How does a small protein grip a surface where greasy side chains, acidic loops and strand backbone lie side by side? Each asks for different chemistry, and any polar group that gets buried needs a partner to replace the water it loses. That is the problem posed by this site on a DUF4280 domain-containing protein from Bacillales.

Target sequence: MMLALLQVLAMGLFSPEYSYVVRGATLKCSQGTDPGILNLPWCHGVYSLDKPVMNVADHVPGVNIGCFGFCKAAGGDVCVPQTFSKWTDGKHDVLIDNEHALLSRSQLVCNRSGIITIEKDGQD

Starting binder, a 68-residue miniprotein: QKKVYLDDFVKALDKLDNYSSPSIKEEGDKLVISLYSKDPSKPINEKKAQEIVNKYVGEGVILRFFKN

Predicted starting complex, target first:
Amino acid sequence: MMLALLQVLAMGLFSPEYSYVVRGATLKCSQGTDPGILNLPWCHGVYSLDKPVMNVADHVPGVNIGCFGFCKAAGGDVCVPQTFSKWTDGKHDVLIDNEHALLSRSQLVCNRSGIITIEKDGQD
Amino acid sequence: QKKVYLDDFVKALDKLDNYSSPSIKEEGDKLVISLYSKDPSKPINEKKAQEIVNKYVGEGVILRFFKN
């Protein structure tokens, strides 16, 4: 009990590191067989090393979010992302085109039960 | 890799007195940066803010100041 409590307290004291996310970031879906690439066919007017910076509104299927191969939650059918909500946990005090800036810690829910996470922020 | 430019810009802005947050967007062919104050009765140091924007973003940027 004491050791478990100390571990919980220690985890609560450490904030995860995060970075801003740009076009070309590598995505992973918890139910997908393949990685995805975060896309933006325009820009929000902000760049990091010549790549457009993304915001939490960049979750549109077929525009920002593509196929993750096949979907385990759909019985192995081809991935058709159902990402209709914004990314979570953006930078609350930095607005890019009136939306919170997207961070590497952000997650995106797919209505087919997948959780989409950012594996690489794209800045490398 | 120079991921640091945007993050350093935000950190530099945090050194301004009475500053709370930035909003960045493109209007027409110009980049517009709006800086919001913590206390609407006190000004942000506009000269220092412009110096930070010039260093981390560049010239040709419209800098605006708003009260929260």
């Amino acid at each position: 009990m004491m050791l478990a409590l100390l571990q919980v307290l220690a985890m609560g004291l450490f904030s995860p590191e995060y970075s801003y996310v740009v076009r070309g970031a590598t995505l992973k879906c918890s139910q997908g067989t393949d990685p995805g690439i975060l896309n933006l066919p325009w820009c929000h007017g902000v760049y990091s090393l010549d790549k457009p910076v993304m915001n939490v509104a960049d979750h549109v299927p077929g525009v920002n979010i593509g196929c993750f191969g096949f979907c385990k939650a759909a019985g192995g059918d081809v991935c058709v992302p159902q990402t209709f909500s914004k990314w979570t946990d953006g930078k609350h005090d930095v607005l890019i085109d009136n939306e919170h800036a997207l961070l590497s810690r952000s997650q995106l829910v797919c209505n087919r039960s997948g959780i989409i996470t950012i594996e690489k922020d794209g800045q490398d | 890799q120079k991921k640091v430019y945007l993050d350093d810009f935000v950190k530099a802005l945090d050194k301004l007195d009475n500053y709370s947050s930035p909003s960045i967007k493109e209007e027409g062919d110009k980049l517009v940066i709006s800086l919001y104050s913590k206390d609407p009765s006190k000004p942000i140091n506009e000269k220092k803010a412009q110096e930070i924007v010039n260093k981390y973003v560049g010239e040709g940027v419209i800098l605006r100041f708003f009260k929260n």

Nothing here is measured: every structure and every effect on binding is a prediction.

In the starting model, the binder's first strand pairs with the target's backbone at Leu95 and Asp97, while its first helix rests on the target's Tyr20, Val53 and Val94. A script picks the mutations, and each variant is built on, and compared with, the current lead.

## Variant 1: Q1Y and K25P

Is there a binding penalty for Q1Y with K25P?

Prediction: yes, a penalty. The binder's Gln1 has no lasting contact, and its Lys25 only grazes the target's His44, Asp97 and Asn98. The variant has no reliable docked position. Proline may disturb the pairing strand, but the two mutations cannot be judged separately.

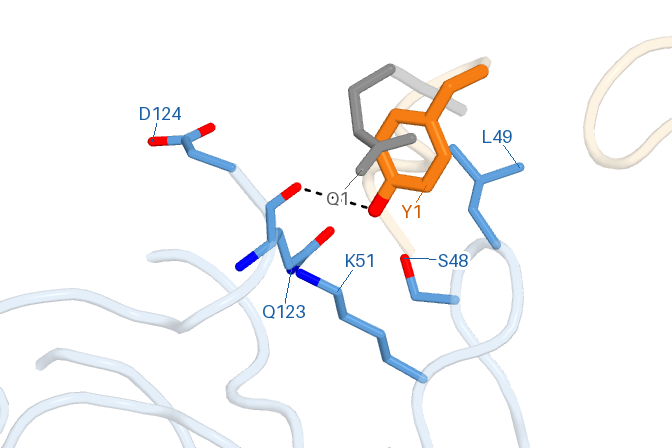
Q1Y near the target's Leu49, Gln123 and Asp124, with the old side chain gray, the new one orange and target residues blue. Only one of the repeated predictions is pictured each time, with dashes for its possible hydrogen bonds; a bond that most other predictions lack is treated as absent in the text.

## Variant 2: K3Y and S21R

What should we expect from K3Y with S21R?

Prediction: probably weaker binding. In the lead, the binder's Lys3 forms salt bridges with the target's Asp121 and Asp124, and its Ser21 sits against the target's Asp93. The variant cannot be placed with confidence. Tyrosine gives up the positive charge, a plausible cost, though Arg21 may also contribute.

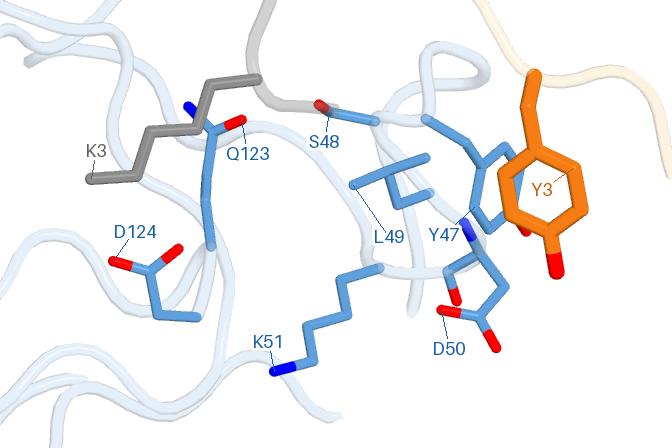
K3Y, overlaid on the lead's pose, near the target's Asp50, Gln123 and Asp124.

## Variant 3: K3Y and V10T

Would K3Y with V10T leave binding unaffected?

Prediction: no, binding would drop. Besides removing the lysine, this puts a hydroxyl on the binder's helix where Val10 meets the target's nonpolar Val94. Again the pose is uncertain. K3Y is common to both setbacks, but is never tested alone.

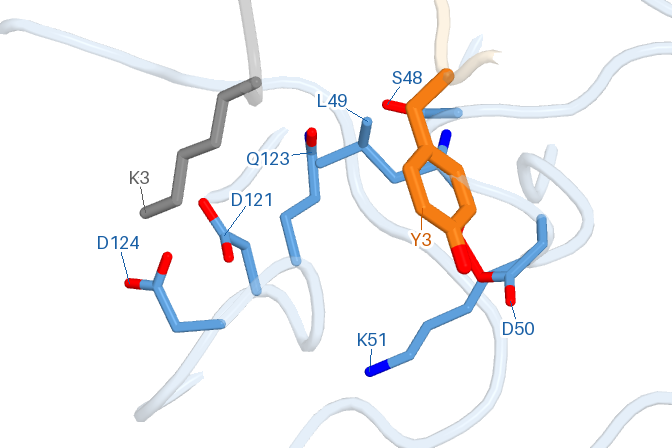
K3Y, superimposed on the lead's pose, near the target's Asp121, Gln123 and Asp124.

## Variant 4: P22V

Does P22V cost any binding?

Prediction: no, it brings a large gain. Like Pro22, the binder's Val22 touches the target's Val94 and hydrogen-bonds to the Leu95 backbone, but it adds a backbone bond to Asp93. The likely explanation is that valine has the amide hydrogen proline lacks, plus a branched shape that suits strands. The gain comes despite the binder's Asp14 nearing the like-charged Asp93. This becomes the current lead.

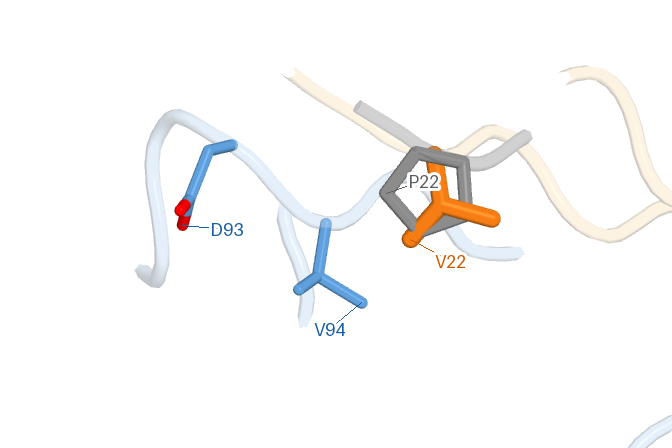
P22V beside the target's Asp93 and Val94.

## Variant 5: V4I and L31R

How is binding expected to respond to V4I with L31R?

Prediction: it probably improves. The pose shifts, and where the binder's Val4 had no steady contact, Ile4 lies against the target's Val46 and bonds to the backbone of Gly45 and Tyr47. On the binder's second strand, Arg31 only brushes Gly45, which Leu31 rested on.

The binder's Lys3 and Tyr5 now meet the target's Tyr47, and Lys3 pairs with Asp50. The Asp14 repulsion disappears, as do the binder's Val10 and Ser23 contacts. Both mutations carry forward in the new lead, with the credit undivided.

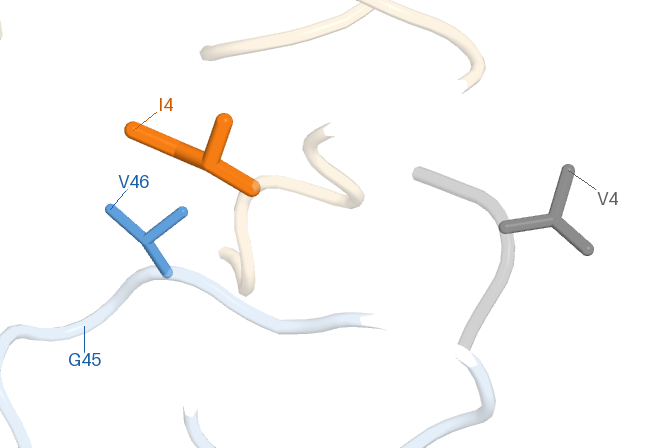
V4I by the target's Gly45 and Val46, with the old binder overlaid on the new pose.

## Variant 6: E26K

Is binding indifferent to E26K?

Prediction: yes, essentially. Glutamate or lysine, this residue on the binder's first strand only skims the target's Asp97, apparently too loosely for a charge reversal to matter. The lead stays.

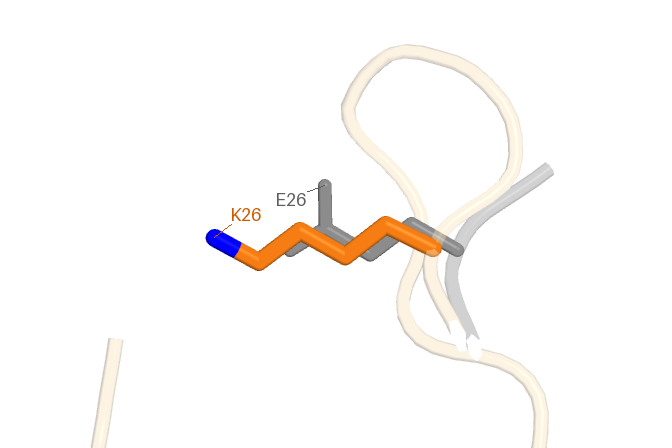
E26K, with no target residue near enough to draw.

## Variant 7: Y5H and R31I

Any penalty from Y5H with R31I?

Prediction: yes, binding weakens. The binder's Tyr5 lies against the target's Tyr47 and Asp50 and hydrogen-bonds to the latter; His5 touches Leu49 instead. Ile31 settles onto the target's Gly45, but the binder's Ile4 loses its hold on Gly45 and Val46. Older contacts return, including the Asp14 repulsion, which suggests a slide toward the earlier arrangement.

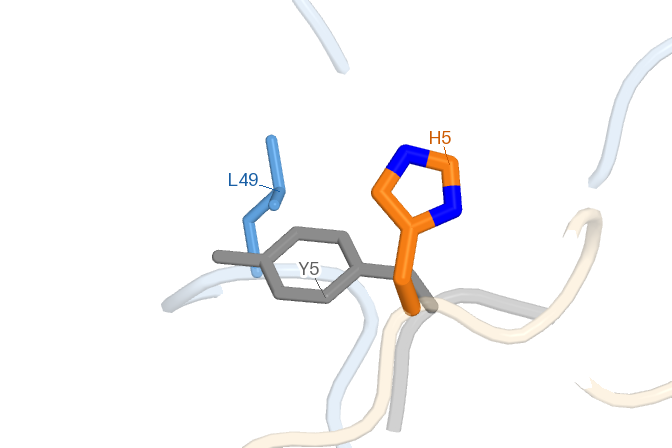
Y5H next to the target's Leu49, with the old binder overlaid on the new pose.

## Variant 8: I24T

What is the expected outcome of I24T?

Prediction: probably diminished binding. The binder's Thr24 keeps the backbone bonds to the target's Leu95 and Asp97, but touches Ile96 where Ile24 touched Val46. Its Arg31 also gains a bond to the target's His44 backbone. With strand pairing intact, the likely cost is a smaller, more polar side chain among hydrophobic neighbours.

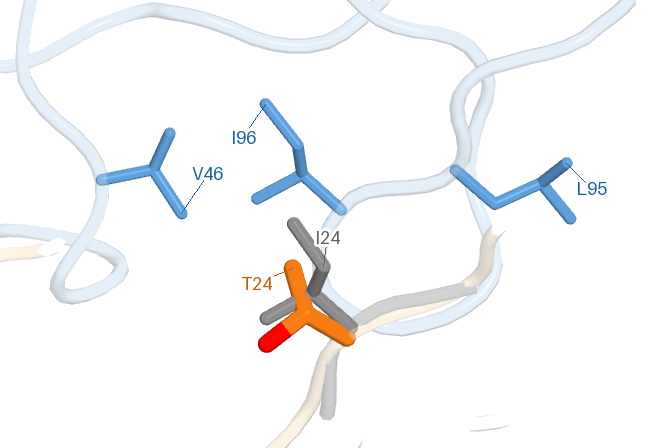
I24T among the target's Val46, Leu95 and Ile96.

## Variant 9: L6S and I24N

Is it true that L6S with I24N would make no difference?

Prediction: no, binding would fall sharply. The binder's Leu6 nestles among the target's Tyr20, Val46, Val53 and Val94, and its Ile24 also covers Val46. With both made polar, no dependable pose emerges, presumably because this greasy patch loses its matching surface.

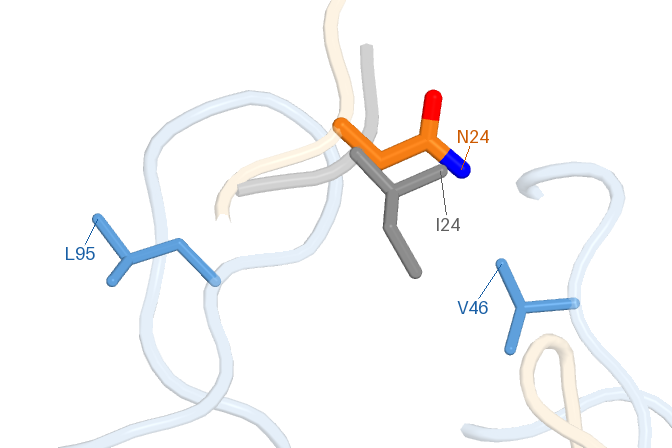
I24N, overlaid on the lead's pose, by the target's Val46 and Leu95.

## Variant 10: L6Q

Does L6Q carry a penalty?

Prediction: yes, a large one. Changing the binder's Leu6 alone is enough to leave the docking uncertain. Glutamine is close to leucine in size, so the likely trouble is its polar amide, which the target's valines cannot satisfy.

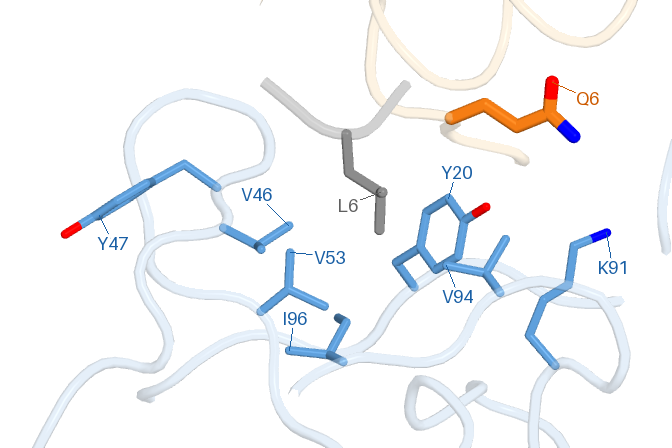
L6Q, superimposed on the lead's pose, amid the target's Tyr20, Val46, Val53 and Val94.

## Variant 11: I4W and L6Y

What is the outlook for I4W with L6Y?

Prediction: probably much weaker binding. The pose shifts. The binder's Trp4 touches the target's Ser19, abandoning Ile4's backbone bonds, while Tyr6 keeps Tyr20 and Val46 but loses Val53 and Val94. The binder's Lys3 and Tyr5 lose their bonds to Asp50. Tryptophan's bulk, tyrosine's hydroxyl or both could be responsible.

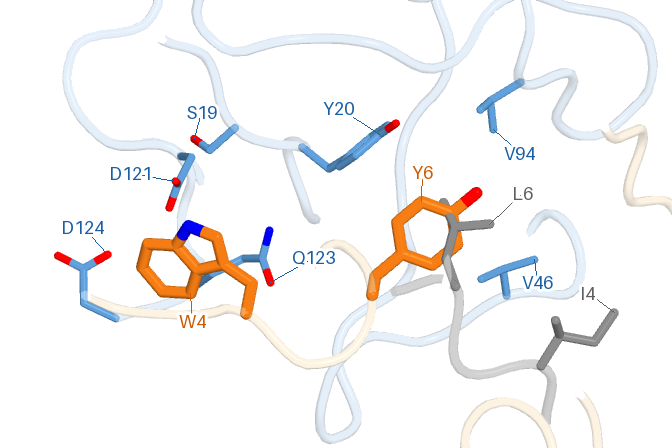
L6Y and I4W near the target's Ser19, Tyr20, Val46 and Val94.

## Variant 12: V22F

Would V22F leave binding as it is?

Prediction: no, binding would drop steeply. The binder's Phe22 retains valine's backbone bonds to the target's Asp93 and Leu95, and still touches Val94. Elsewhere, its Ile4 loses the bond to Gly45 and its Ile24 gains contact with Ile96. These modest changes do not explain so large a loss; the ring may simply fit poorly.

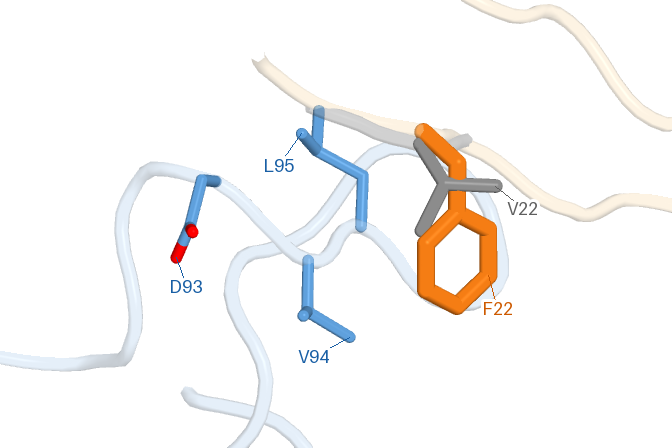
V22F alongside the target's Asp93, Val94 and Leu95.

## Variant 13: R31T

Is there a price for R31T?

Prediction: yes, binding suffers. The binder's Arg31 hardly reaches the target's Gly45, and Thr31 makes no steady contact. Yet the binder's Ile4 loses Gly45 and Val46, its Lys3 leaves Tyr47, and its Asp14 again nears Asp93. Arginine seems to support the lead's pose indirectly, by a route the contacts do not reveal.

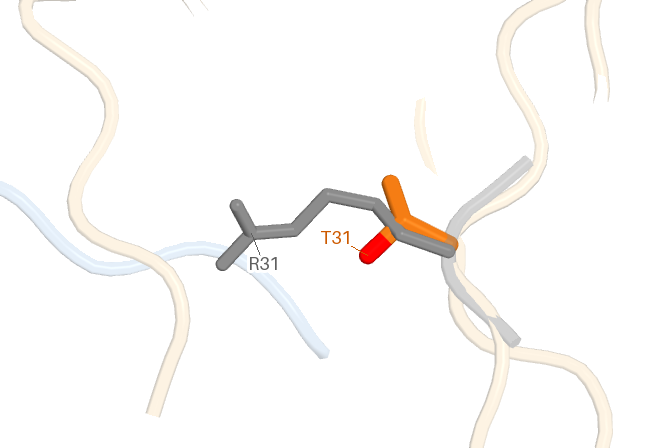
R31T, with the old binder overlaid on the new pose and no target residue within drawing range.

## Variant 14: L6F and E26A

What is the likely effect of L6F with E26A?

Prediction: probably unchanged binding. The binder's Phe6 keeps leucine's hydrophobic partners and also reaches the target's Ser48 and Ile96, while Ala26 stays peripheral, by His44 and Gly45. The binder's N-terminal loop gains contacts with Leu49 but loses its bonds to Asp50 through Lys3 and to Gly45 through Ile4. Gains and losses appear to cancel, and the lead stays.

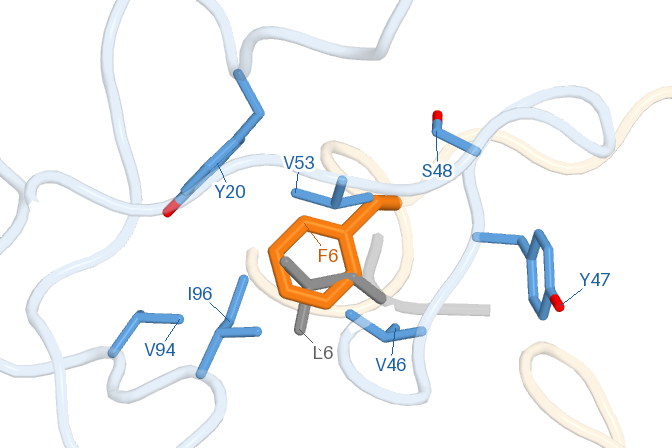
L6F surrounded by the target's Tyr20, Val46, Ser48, Val53, Val94 and Ile96.

## Variant 15: D7E and R31K

Do D7E and R31K leave binding untouched?

Prediction: no, binding would decline. Both preserve charge, but the binder's Glu7, though still against the target's Tyr20, loses Asp7's hydrogen bond to Ser48. Lys31 bonds to the target's Gly45 backbone, while the binder's Ile4 loses that partner and its Tyr5 slips off Tyr47. Side-chain shape seems to matter at one position or both.

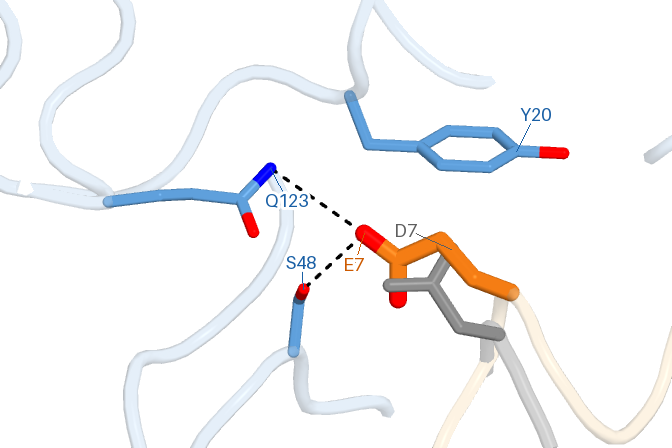
D7E near the target's Tyr20, Ser48 and Gln123.

## Variant 16: E26Q

Any binding penalty from E26Q?

Prediction: none, and no bonus either. Like glutamate, the binder's Gln26 only grazes the target's Asp97, so removing the charge appears to matter little.

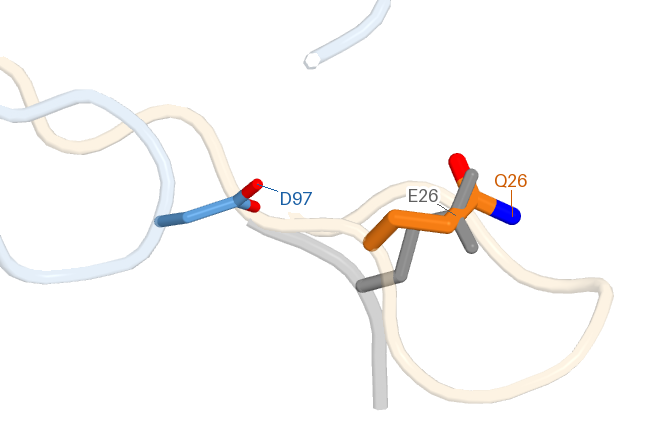
E26Q near the target's Asp97.

## What this target wants

The best design is variant 5, carrying V4I, P22V and L31R. It is predicted to bind far better than the start, with a confidently modelled interface.

Final sequence: QKKIYLDDFVKALDKLDNYSSVSIKEEGDKRVISLYSKDPSKPINEKKAQEIVNKYVGEGVILRFFKN

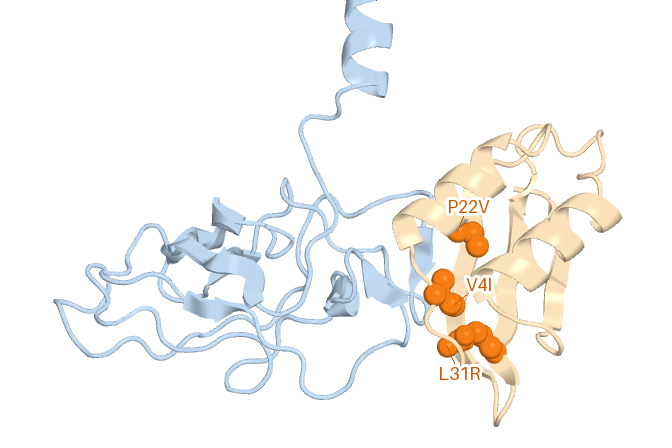
The final complex, with the target pale blue, the binder pale orange and the mutated side chains as orange spheres.

The predictions favor backbone pairing on both sides of a hydrophobic patch. Binder positions 22 and 24 pair with the target's Asp93, Leu95 and Asp97, and do best with valine and isoleucine respectively. On the other side, the binder's Ile4 and Leu6 bond to the target's backbone at Gly45 and Tyr47. Position 6 also covers the target's Tyr20, Val46, Val53 and Val94, and needs a nonpolar side chain: leucine, or apparently phenylalanine.

Around this core, the models favor keeping the binder's Lys3 and Tyr5 for the target's Tyr47 and Asp50, and Asp7 for Ser48, although these are only changed in pairs of mutations. Arg31 is worth keeping despite its slight contact, while position 26 is permissive. The predictions argue against polar side chains at 6 and 24, proline or phenylalanine at 22, and tryptophan at 4 combined with tyrosine at 6.